Tuning a nanobody against a bacterial acetyltransferase

The target is a bacterial acetyltransferase: MLYDFVNFYLDKPGAEIVIGDRTYINRRTEIMCKQSVVIGSDCAISWDVVITDTDYHQITGLDANGSVMNDDAKPVRIGNHVWIGCRAIILKGVTIGSGAIVAAGSVVTKDVPAGTLVAGVPAKVVKHDVHWT

The starting binder is a nanobody, numbered sequentially along its chain like the target: DVQLVESGGGLVQAGGSLRLSCAASGFTFSDYIMYWGRQAPGKGREWVSGISDSGGIKAYASSVKGRFTISRDNAKNTLYLQMNNLKPEDTALYYCARYDEEDRDKQYWGQGTQVTVSS

A model of the two together, with the target as the first chain:
Amino acid sequence: MLYDFVNFYLDKPGAEIVIGDRTYINRRTEIMCKQSVVIGSDCAISWDVVITDTDYHQITGLDANGSVMNDDAKPVRIGNHVWIGCRAIILKGVTIGSGAIVAAGSVVTKDVPAGTLVAGVPAKVVKHDVHWT
Amino acid sequence: DVQLVESGGGLVQAGGSLRLSCAASGFTFSDYIMYWGRQAPGKGREWVSGISDSGGIKAYASSVKGRFTISRDNAKNTLYLQMNNLKPEDTALYYCARYDEEDRDKQYWGQGTQVTVSS
Repeated sequence: MLYDFVNFYLDKPGAEIVIGDRTYINRRTEIMCKQSVVIGSDCAISWDVVITDTDYHQITGLDANGSVMNDDAKPVRIGNHVWIGCRAIILKGVTIGSGAIVAAGSVVTKDVPAGTLVAGVPAKVVKHDVHWT
Repeated sequence: DVQLVESGGGLVQAGGSLRLSCAASGFTFSDYIMYWGRQAPGKGREWVSGISDSGGIKAYASSVKGRFTISRDNAKNTLYLQMNNLKPEDTALYYCARYDEEDRDKQYWGQGTQVTVSS
């Protein structure tokens, strides 16, 4: 159930957002979708969260391996029963495993294993085998 | 005065299709994100699909993804929901709604159109 609708800042044809059953998304949370954002069922997504599958502006150059950076959108995938704390930021290409918890204010730059708690800027795993209700 | 008037509901066999329309008036339709919701008997309201102001971004509940397509015609101030491969679980009162990001208590929705899917 969506209590407040998410903001669609990127007006590109073909962008798609999928939200699973009973997922709650709270006020002022924004999904910036250029390609694909998929959120599973039974998630609790708090206030002022940003979920983005793009950097919004194109970044060019070489990555750490000397390869040309591909700055295209990278899909975001959020599993089932995920709790995302307020003011967290979920960056492009991230997969968040089912049952995970993202602490408030965290910046998630890498995948989050299922059933873990992550926190910080950048977010790091701080607990395993967490549960929430 | 904001008005949203849904139409296109009816009785249909499982596997069938319907196209819902929502005629909007009393506001600048092209400035607003719009969505479809539904309410089955004895259940709370369920968000079904949303569409950006230009129509470039579409969002779907996972239960309807691949079967329903939201669209809009900003020149006609009309929102649409194409519903294919309907299932008995899709039986509900369907309503369109205007998203108001500044005041969630002023959500504007229509009276709804009944969709009934027989098995």

All structures and binding effects described here are computed predictions, and none has been measured.

The first trial makes S52A in the binder's CDR2, where Ser52 rests against target Phe8 and hydrogen-bonds to target Asp11. Is this predicted to improve on the starting design? No, it is a step backward. The variant has no reliable placement on the target, perhaps because it needs the serine hydroxyl at this stage. The starting design remains the template, the best design so far and the one on which each trial builds.

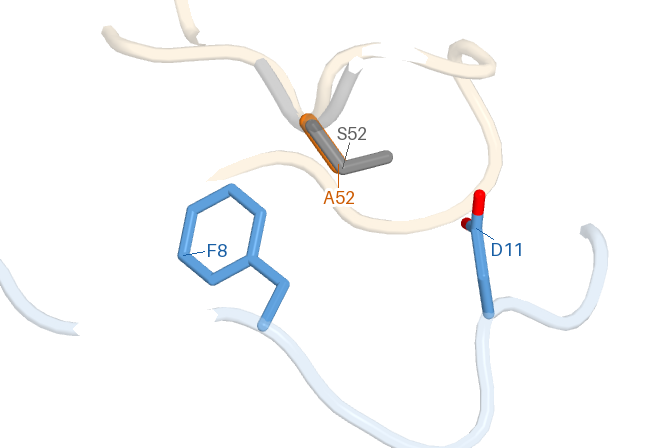
S52A is shown near target Phe8 and Asp11, with the old side chain gray, the new one orange and target residues blue. Here and below, any dashes link polar atoms that lie close in one sampled model; the discussion ignores those that don't recur across predictions.

The next trial combines I33L, G50E, G56D and Y99R. Binder Ile33 in CDR1 and Gly56 in CDR2 only graze the target, Gly50 makes no lasting contact, and Tyr99 in CDR3 lies against target Asp4 and Phe5. Does predicted binding rise? No, it falls, and the template stays. No clear binding arrangement emerges, and the blame cannot be assigned to any one mutation.

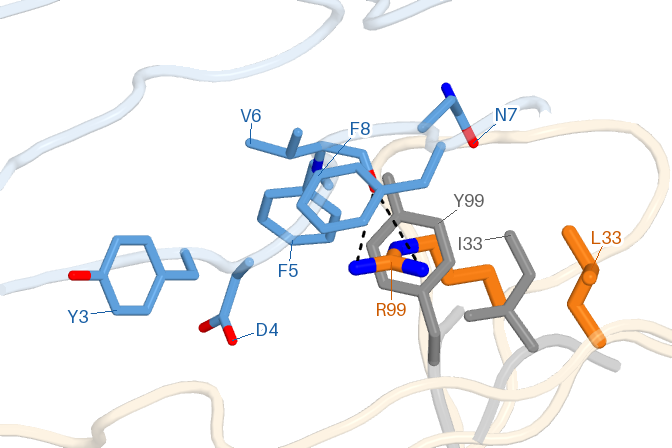
Y99R and I33L are shown with target residues Tyr3 through Phe8.

In CDR2, binder Ser54 hydrogen-bonds to target Asp11. Is the S54R version expected to be a better binder than the template? Yes, and it becomes the new template. Arg54 lies against Asp11 and forms a backbone hydrogen bond to it. Binder Gly56 gains a backbone bond with target Gly14, and binder Tyr99 reaches target Val6. A positive charge probably suits the neighborhood of the acidic Asp11.

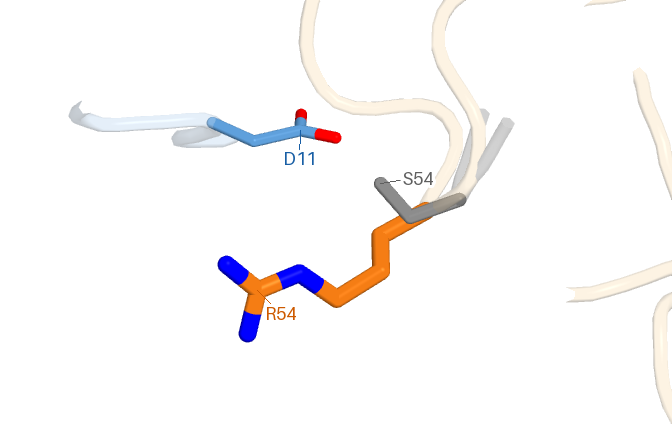
S54R is shown beside target Asp11.

R54D replaces that arginine, which sits against target Asp11, with an acid. Does this push the predicted affinity up or down? Down, by a wide margin, so Arg54 stays. The variant cannot be placed with confidence. Repulsion is a likely cause, since binder Asp53 already puts one negative charge near target Asp11.

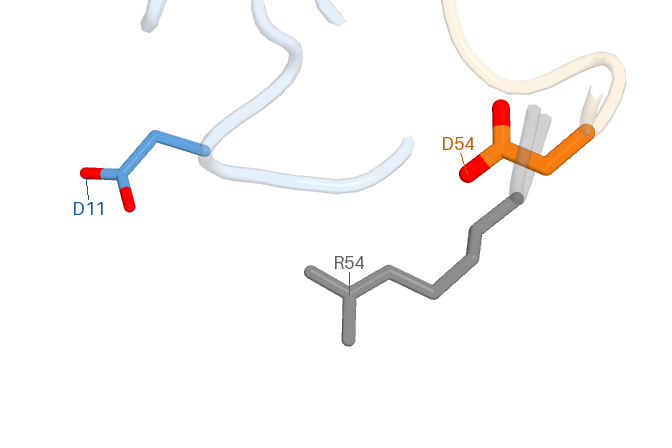
R54D is shown beside target Asp11.

Binder Ile57, also in CDR2, touches target Asp11, Ala15 and Ile17. Would the I57G variant be expected to outcompete the template? Yes, plausibly it would, and it is carried forward. Gly57 forms a backbone hydrogen bond with target Leu10, and binder Ser52 now touches Leu10 and bonds to its backbone. Binder Tyr99 reaches target Asn7, although binder Arg54 loses its bond to target Asp11. Removing the side chain seems to let the two backbones approach.

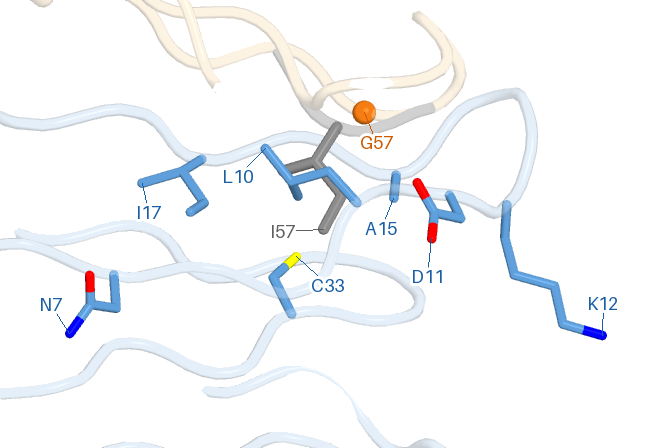
I57G is shown with target residues including Leu10, Asp11, Ala15 and Ile17.

In CDR3, binder Glu101 leans on target Asn7. Is the E101D variant predicted to bind more tightly or more loosely than the template? Neither; it does about as well, and Glu101 stays. The shorter aspartate keeps no steady contact, which suggests that this touch on Asn7 contributes little.

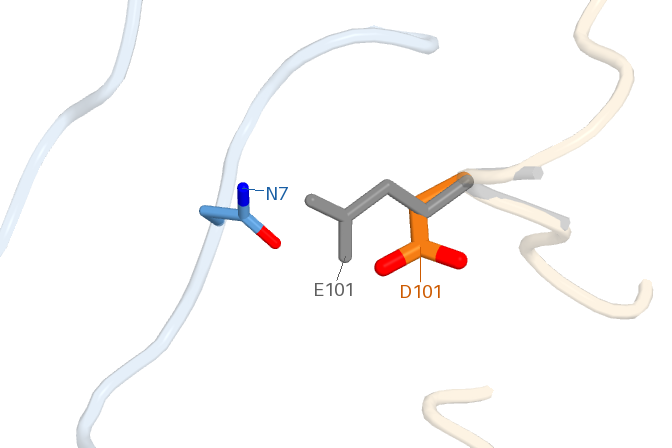
E101D is shown beside target Asn7.

Binder Gly56 shares a backbone hydrogen bond with target Gly14. Is G56D on its own predicted to be an improvement? No, it is a large step backward and is dropped. No dependable complex emerges. The new acid may be repelled by target Asp11, or it may be costly to bury against the target's loop.

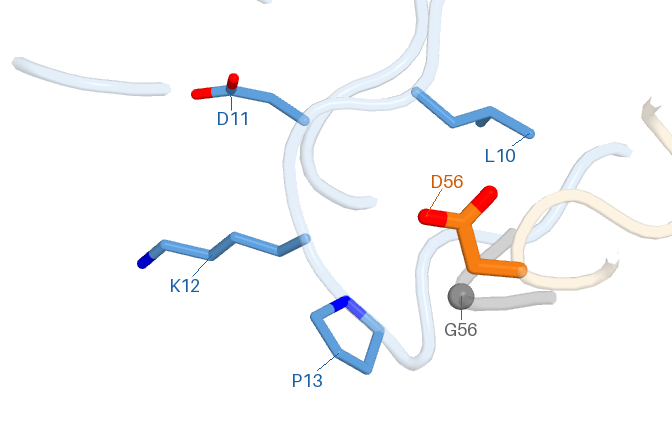
G56D is shown with target Leu10, Asp11, Lys12 and Pro13.

Binder Ala59 in CDR2 sits against target Ile17, in a stretch where the two backbones pair. Does computed binding rise after A59T? No, it falls sharply, and Ala59 stays. Threonine touches target Phe8 as well as Ile17, but binder Ser52 loses its bond to the backbone of target Leu10. The branched side chain may wedge apart a close fit, so an added contact need not help.

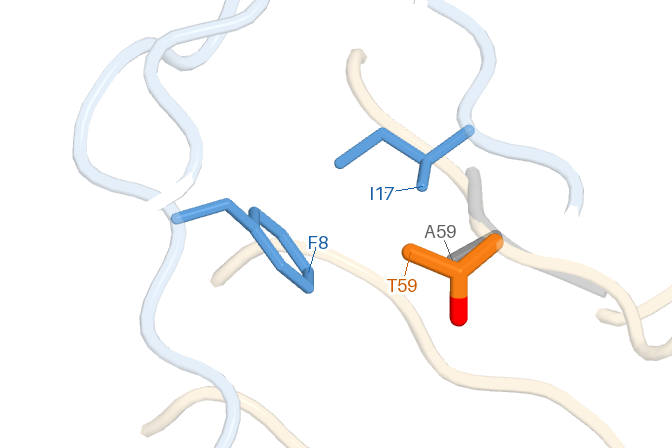
A59T is shown with target Phe8 and Ile17.

Binder Tyr99 lies along target Phe5, Val6 and Asn7 and hydrogen-bonds to the Phe5 backbone. Is the Y99K version predicted to be the better binder? Yes, and it becomes the template. Lys99 rests against target Asp4, while binder Ser52 loses its hold on target Leu10. Placing a positive charge by Asp4 may outweigh the losses, though the contacts alone do not explain the gain.

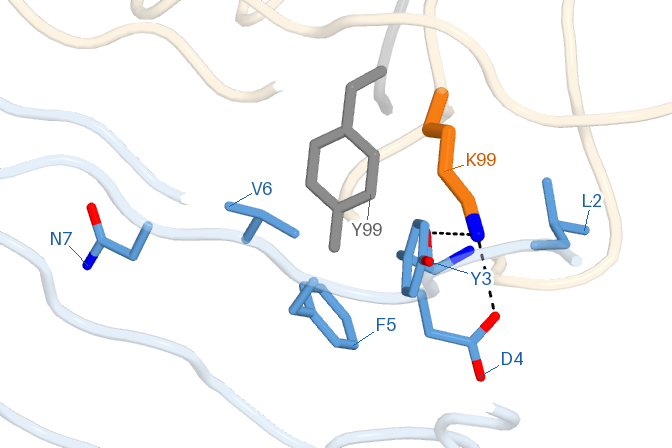
Y99K is shown with target residues Leu2 through Asn7.

Another trial combines S52I, R54W, K58E and Q107R. Binder Ser52 touches target Phe8, and binder Arg54 now has no steady partner. Binder Lys58 pairs through its backbone with target Ala15 and Ile17, and Gln107 in CDR3 brushes target Leu2. Does the modelled affinity go up or down? Far down, and none of the mutations is kept. The variant has no convincing placement. Crowding or added negative charge in CDR2 could be responsible, but the effects cannot be separated.

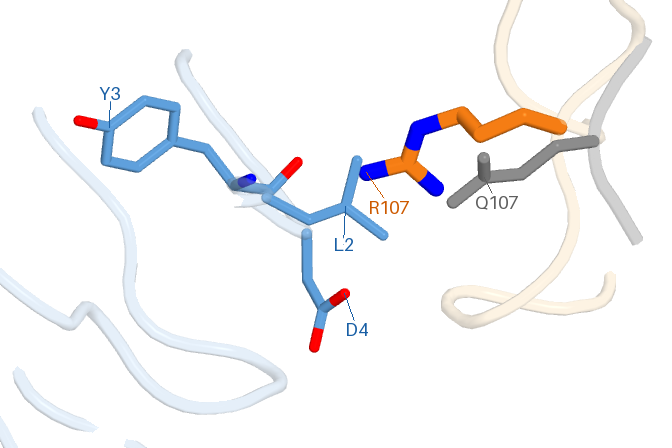
Q107R is shown near target Leu2, Tyr3 and Asp4, with the variant laid onto the template's pose.

Next, R54S and G57I restore two starting residues, alongside K99R and Q107Y. In the template, Arg54 has no steady contact, Gly57 only skims target Phe8 and Ala15, binder Lys99 meets target Asp4, and binder Gln107 brushes target Leu2. Would this variant outcompete the template? No, it is predicted to lose heavily and is set aside. Yet binder Ser54 bonds to target Asp11, and binder Ile57 touches target Phe8, Leu10, Asp11, Ala15 and Ile17. Binder Arg99 trades target Asp4 for a bond to Asn7, and binder Tyr107 meets target Phe5. These contacts do not explain the loss, but undoing two earlier gains probably contributes.

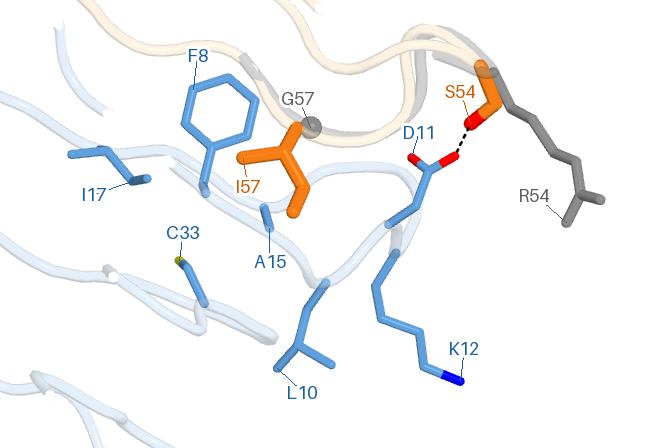
G57I and R54S are shown with target residues including Phe8, Leu10, Asp11 and Ile17.

G57M puts a flexible side chain where binder Gly57 skims target Phe8 and Ala15. Is binding predicted to be tighter or looser? Much looser, so glycine stays. Methionine settles against target Phe8, Ala15 and Ile17, but like isoleucine it may hold the CDR2 backbone away from the target.

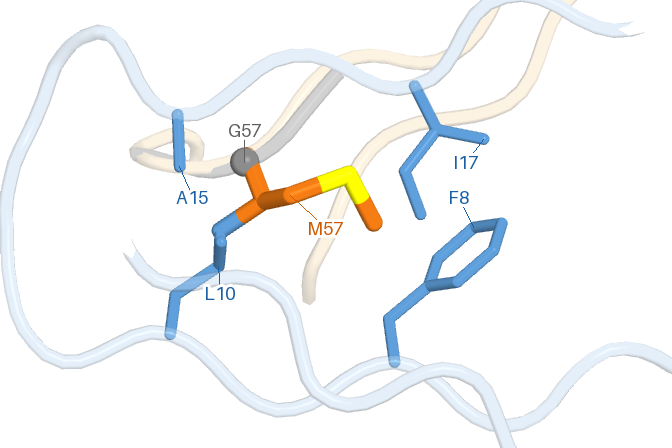
G57M is shown with target Phe8, Leu10, Ala15 and Ile17.

Binder Ser52 still rests on target Phe8. Is S52N expected to improve on the template? No, it is a step backward and is not kept. Asparagine retains the Phe8 contact, and binder Tyr35 gains a hydrogen bond to the backbone of target Phe5, so the contacts offer no clear reason for the decline.

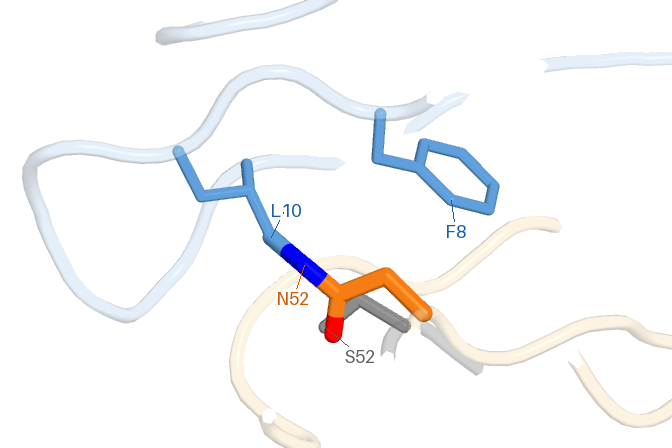
S52N is shown with target Phe8 and Leu10.

G57E places an acid at binder Gly57, which lightly touches target Phe8 and Ala15. Does predicted binding rise? No, it falls steeply, and the template is unchanged. The variant finds no reliable position. Glutamate brings negative charge near target Asp11, but since isoleucine and methionine also trail glycine, bulk seems the common problem.

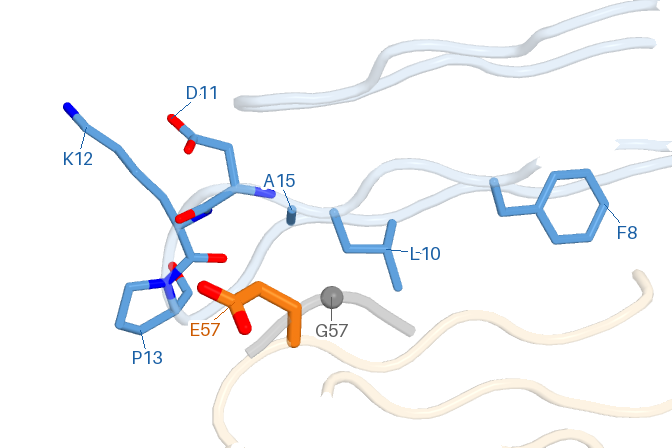
G57E is shown with target residues including Phe8, Leu10, Asp11 and Ala15.

I33Y and Q107L come together, where binder Ile33 touches target Phe8 and binder Gln107 grazes target Leu2. Is this version computed to be a better binder? Yes, and both mutations are carried forward. The binder shifts on the target. Its Tyr33 lies against target Phe8, Tyr9 and Leu10 and bonds to the Leu10 backbone, while its Leu107 meets target Asp4 and Val6. Binder Tyr35 and Trp47 close in on target Phe8, binder Arg104 forms a salt bridge with target Glu30, and binder Glu46 is no longer near the like charge of target Asp21. An aromatic cluster around Phe8 plausibly helps, though neither mutation can be credited alone.

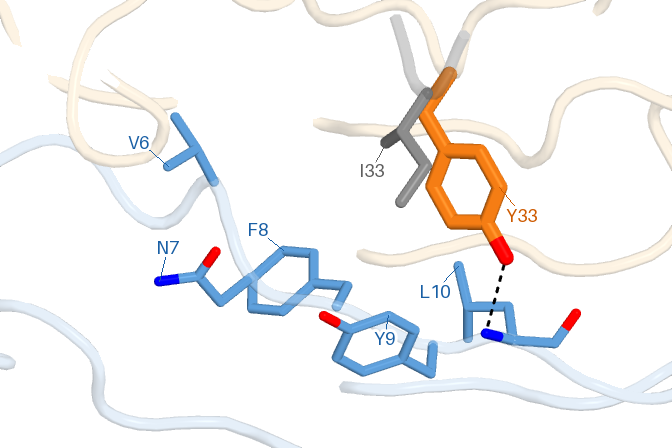
I33Y is shown with target residues Val6 through Leu10.

In CDR3, binder Asp103 forms a salt bridge with target Arg27. Does D103L push the predicted affinity up or down? Up, and the variant becomes the template. Leu103 has no steady contact, and the bridge from binder Arg104 to target Glu30 also goes. However, binder Asp105 moves from target Arg27 to Phe5, and binder Trp47 and Lys99 gain hydrogen bonds to the backbone of target Met1 and Val6, respectively. Releasing the salt bridges may let the binder settle against the target's N-terminal segment.

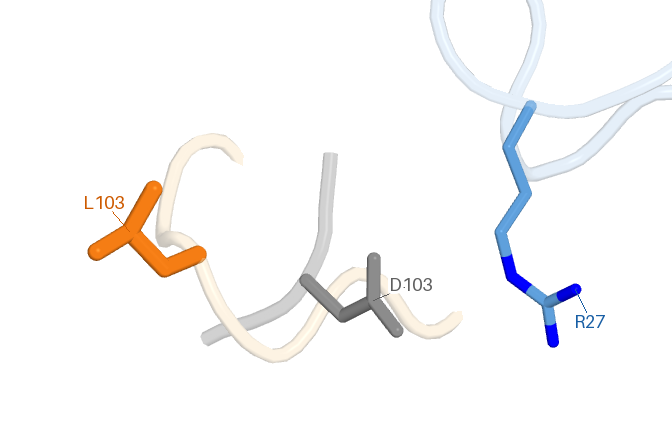
D103L is shown with target Arg27.

S52A, R54S, G56V and D105G are made together. Binder Ser52 touches target Leu10, binder Arg54 has no steady partner, binder Gly56 pairs with the backbone of target Gly14, and binder Asp105 rests on target Phe5. Would this variant be expected to outcompete the template? Yes, plausibly it would, and all four mutations are kept. Val56 preserves the Gly14 bond and adds contacts with target Asp11, Lys12 and Pro13. In the binder, Ala52 still touches target Leu10, Ser54 stays free, Gly105 only grazes target Asp4 and Phe5, and Tyr35 gains a bond to the backbone of target Tyr3. Valine's added contacts may help, but this trial does not isolate them. Ala52 may be tolerated now because the serine it replaces no longer bonds to target Asp11.

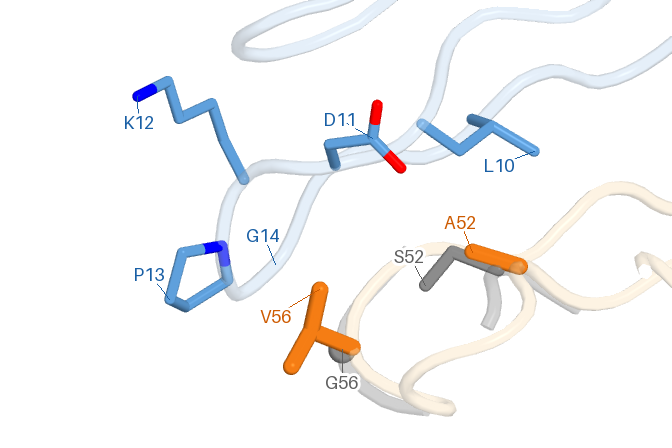
G56V and S52A are shown with target residues Leu10 through Gly14.

This variant is the best overall, with a confidently modelled interface and far better predicted binding than the start: DVQLVESGGGLVQAGGSLRLSCAASGFTFSDYYMYWGRQAPGKGREWVSGIADSGVGKAYASSVKGRFTISRDNAKNTLYLQMNNLKPEDTALYYCARKDEELRGKLYWGQGTQVTVSS

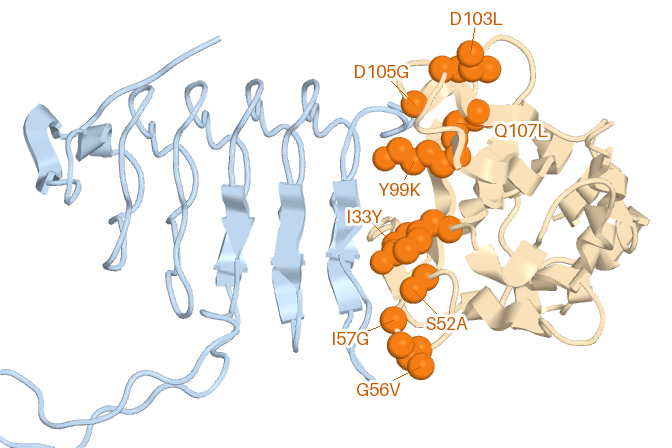
The whole final complex is shown with the target pale blue, the binder pale orange and side chains that differ from the start as orange spheres.

The predictions favor a binder that pairs backbones with this target. Binder Lys58, Tyr60 and Ser62 run along target Ala15, Ile17 and Ile19, while binder Val56 and Gly57 bond to target Gly14 and Leu10. That close fit favors glycine at binder position 57 and alanine at 59, whereas 56 can accept valine. The binder's aromatic Tyr33, Tyr35 and Trp47 gather around target Phe8. Its Lys65 and Lys99 face the acidic target residues Glu16 and Asp4, its Leu107 also meets Asp4, and its framework Arg45, Trp47 and Trp109 cover target Leu2.

The predictions disfavor acids at binder positions 54, 56 and 57, near target Asp11, and larger side chains at binder positions 52, 57 and 59. They also give no reason to protect the CDR3 salt bridges to target Arg27 and Glu30. On this surface, a close backbone fit appears to be worth more than extra side-chain contacts.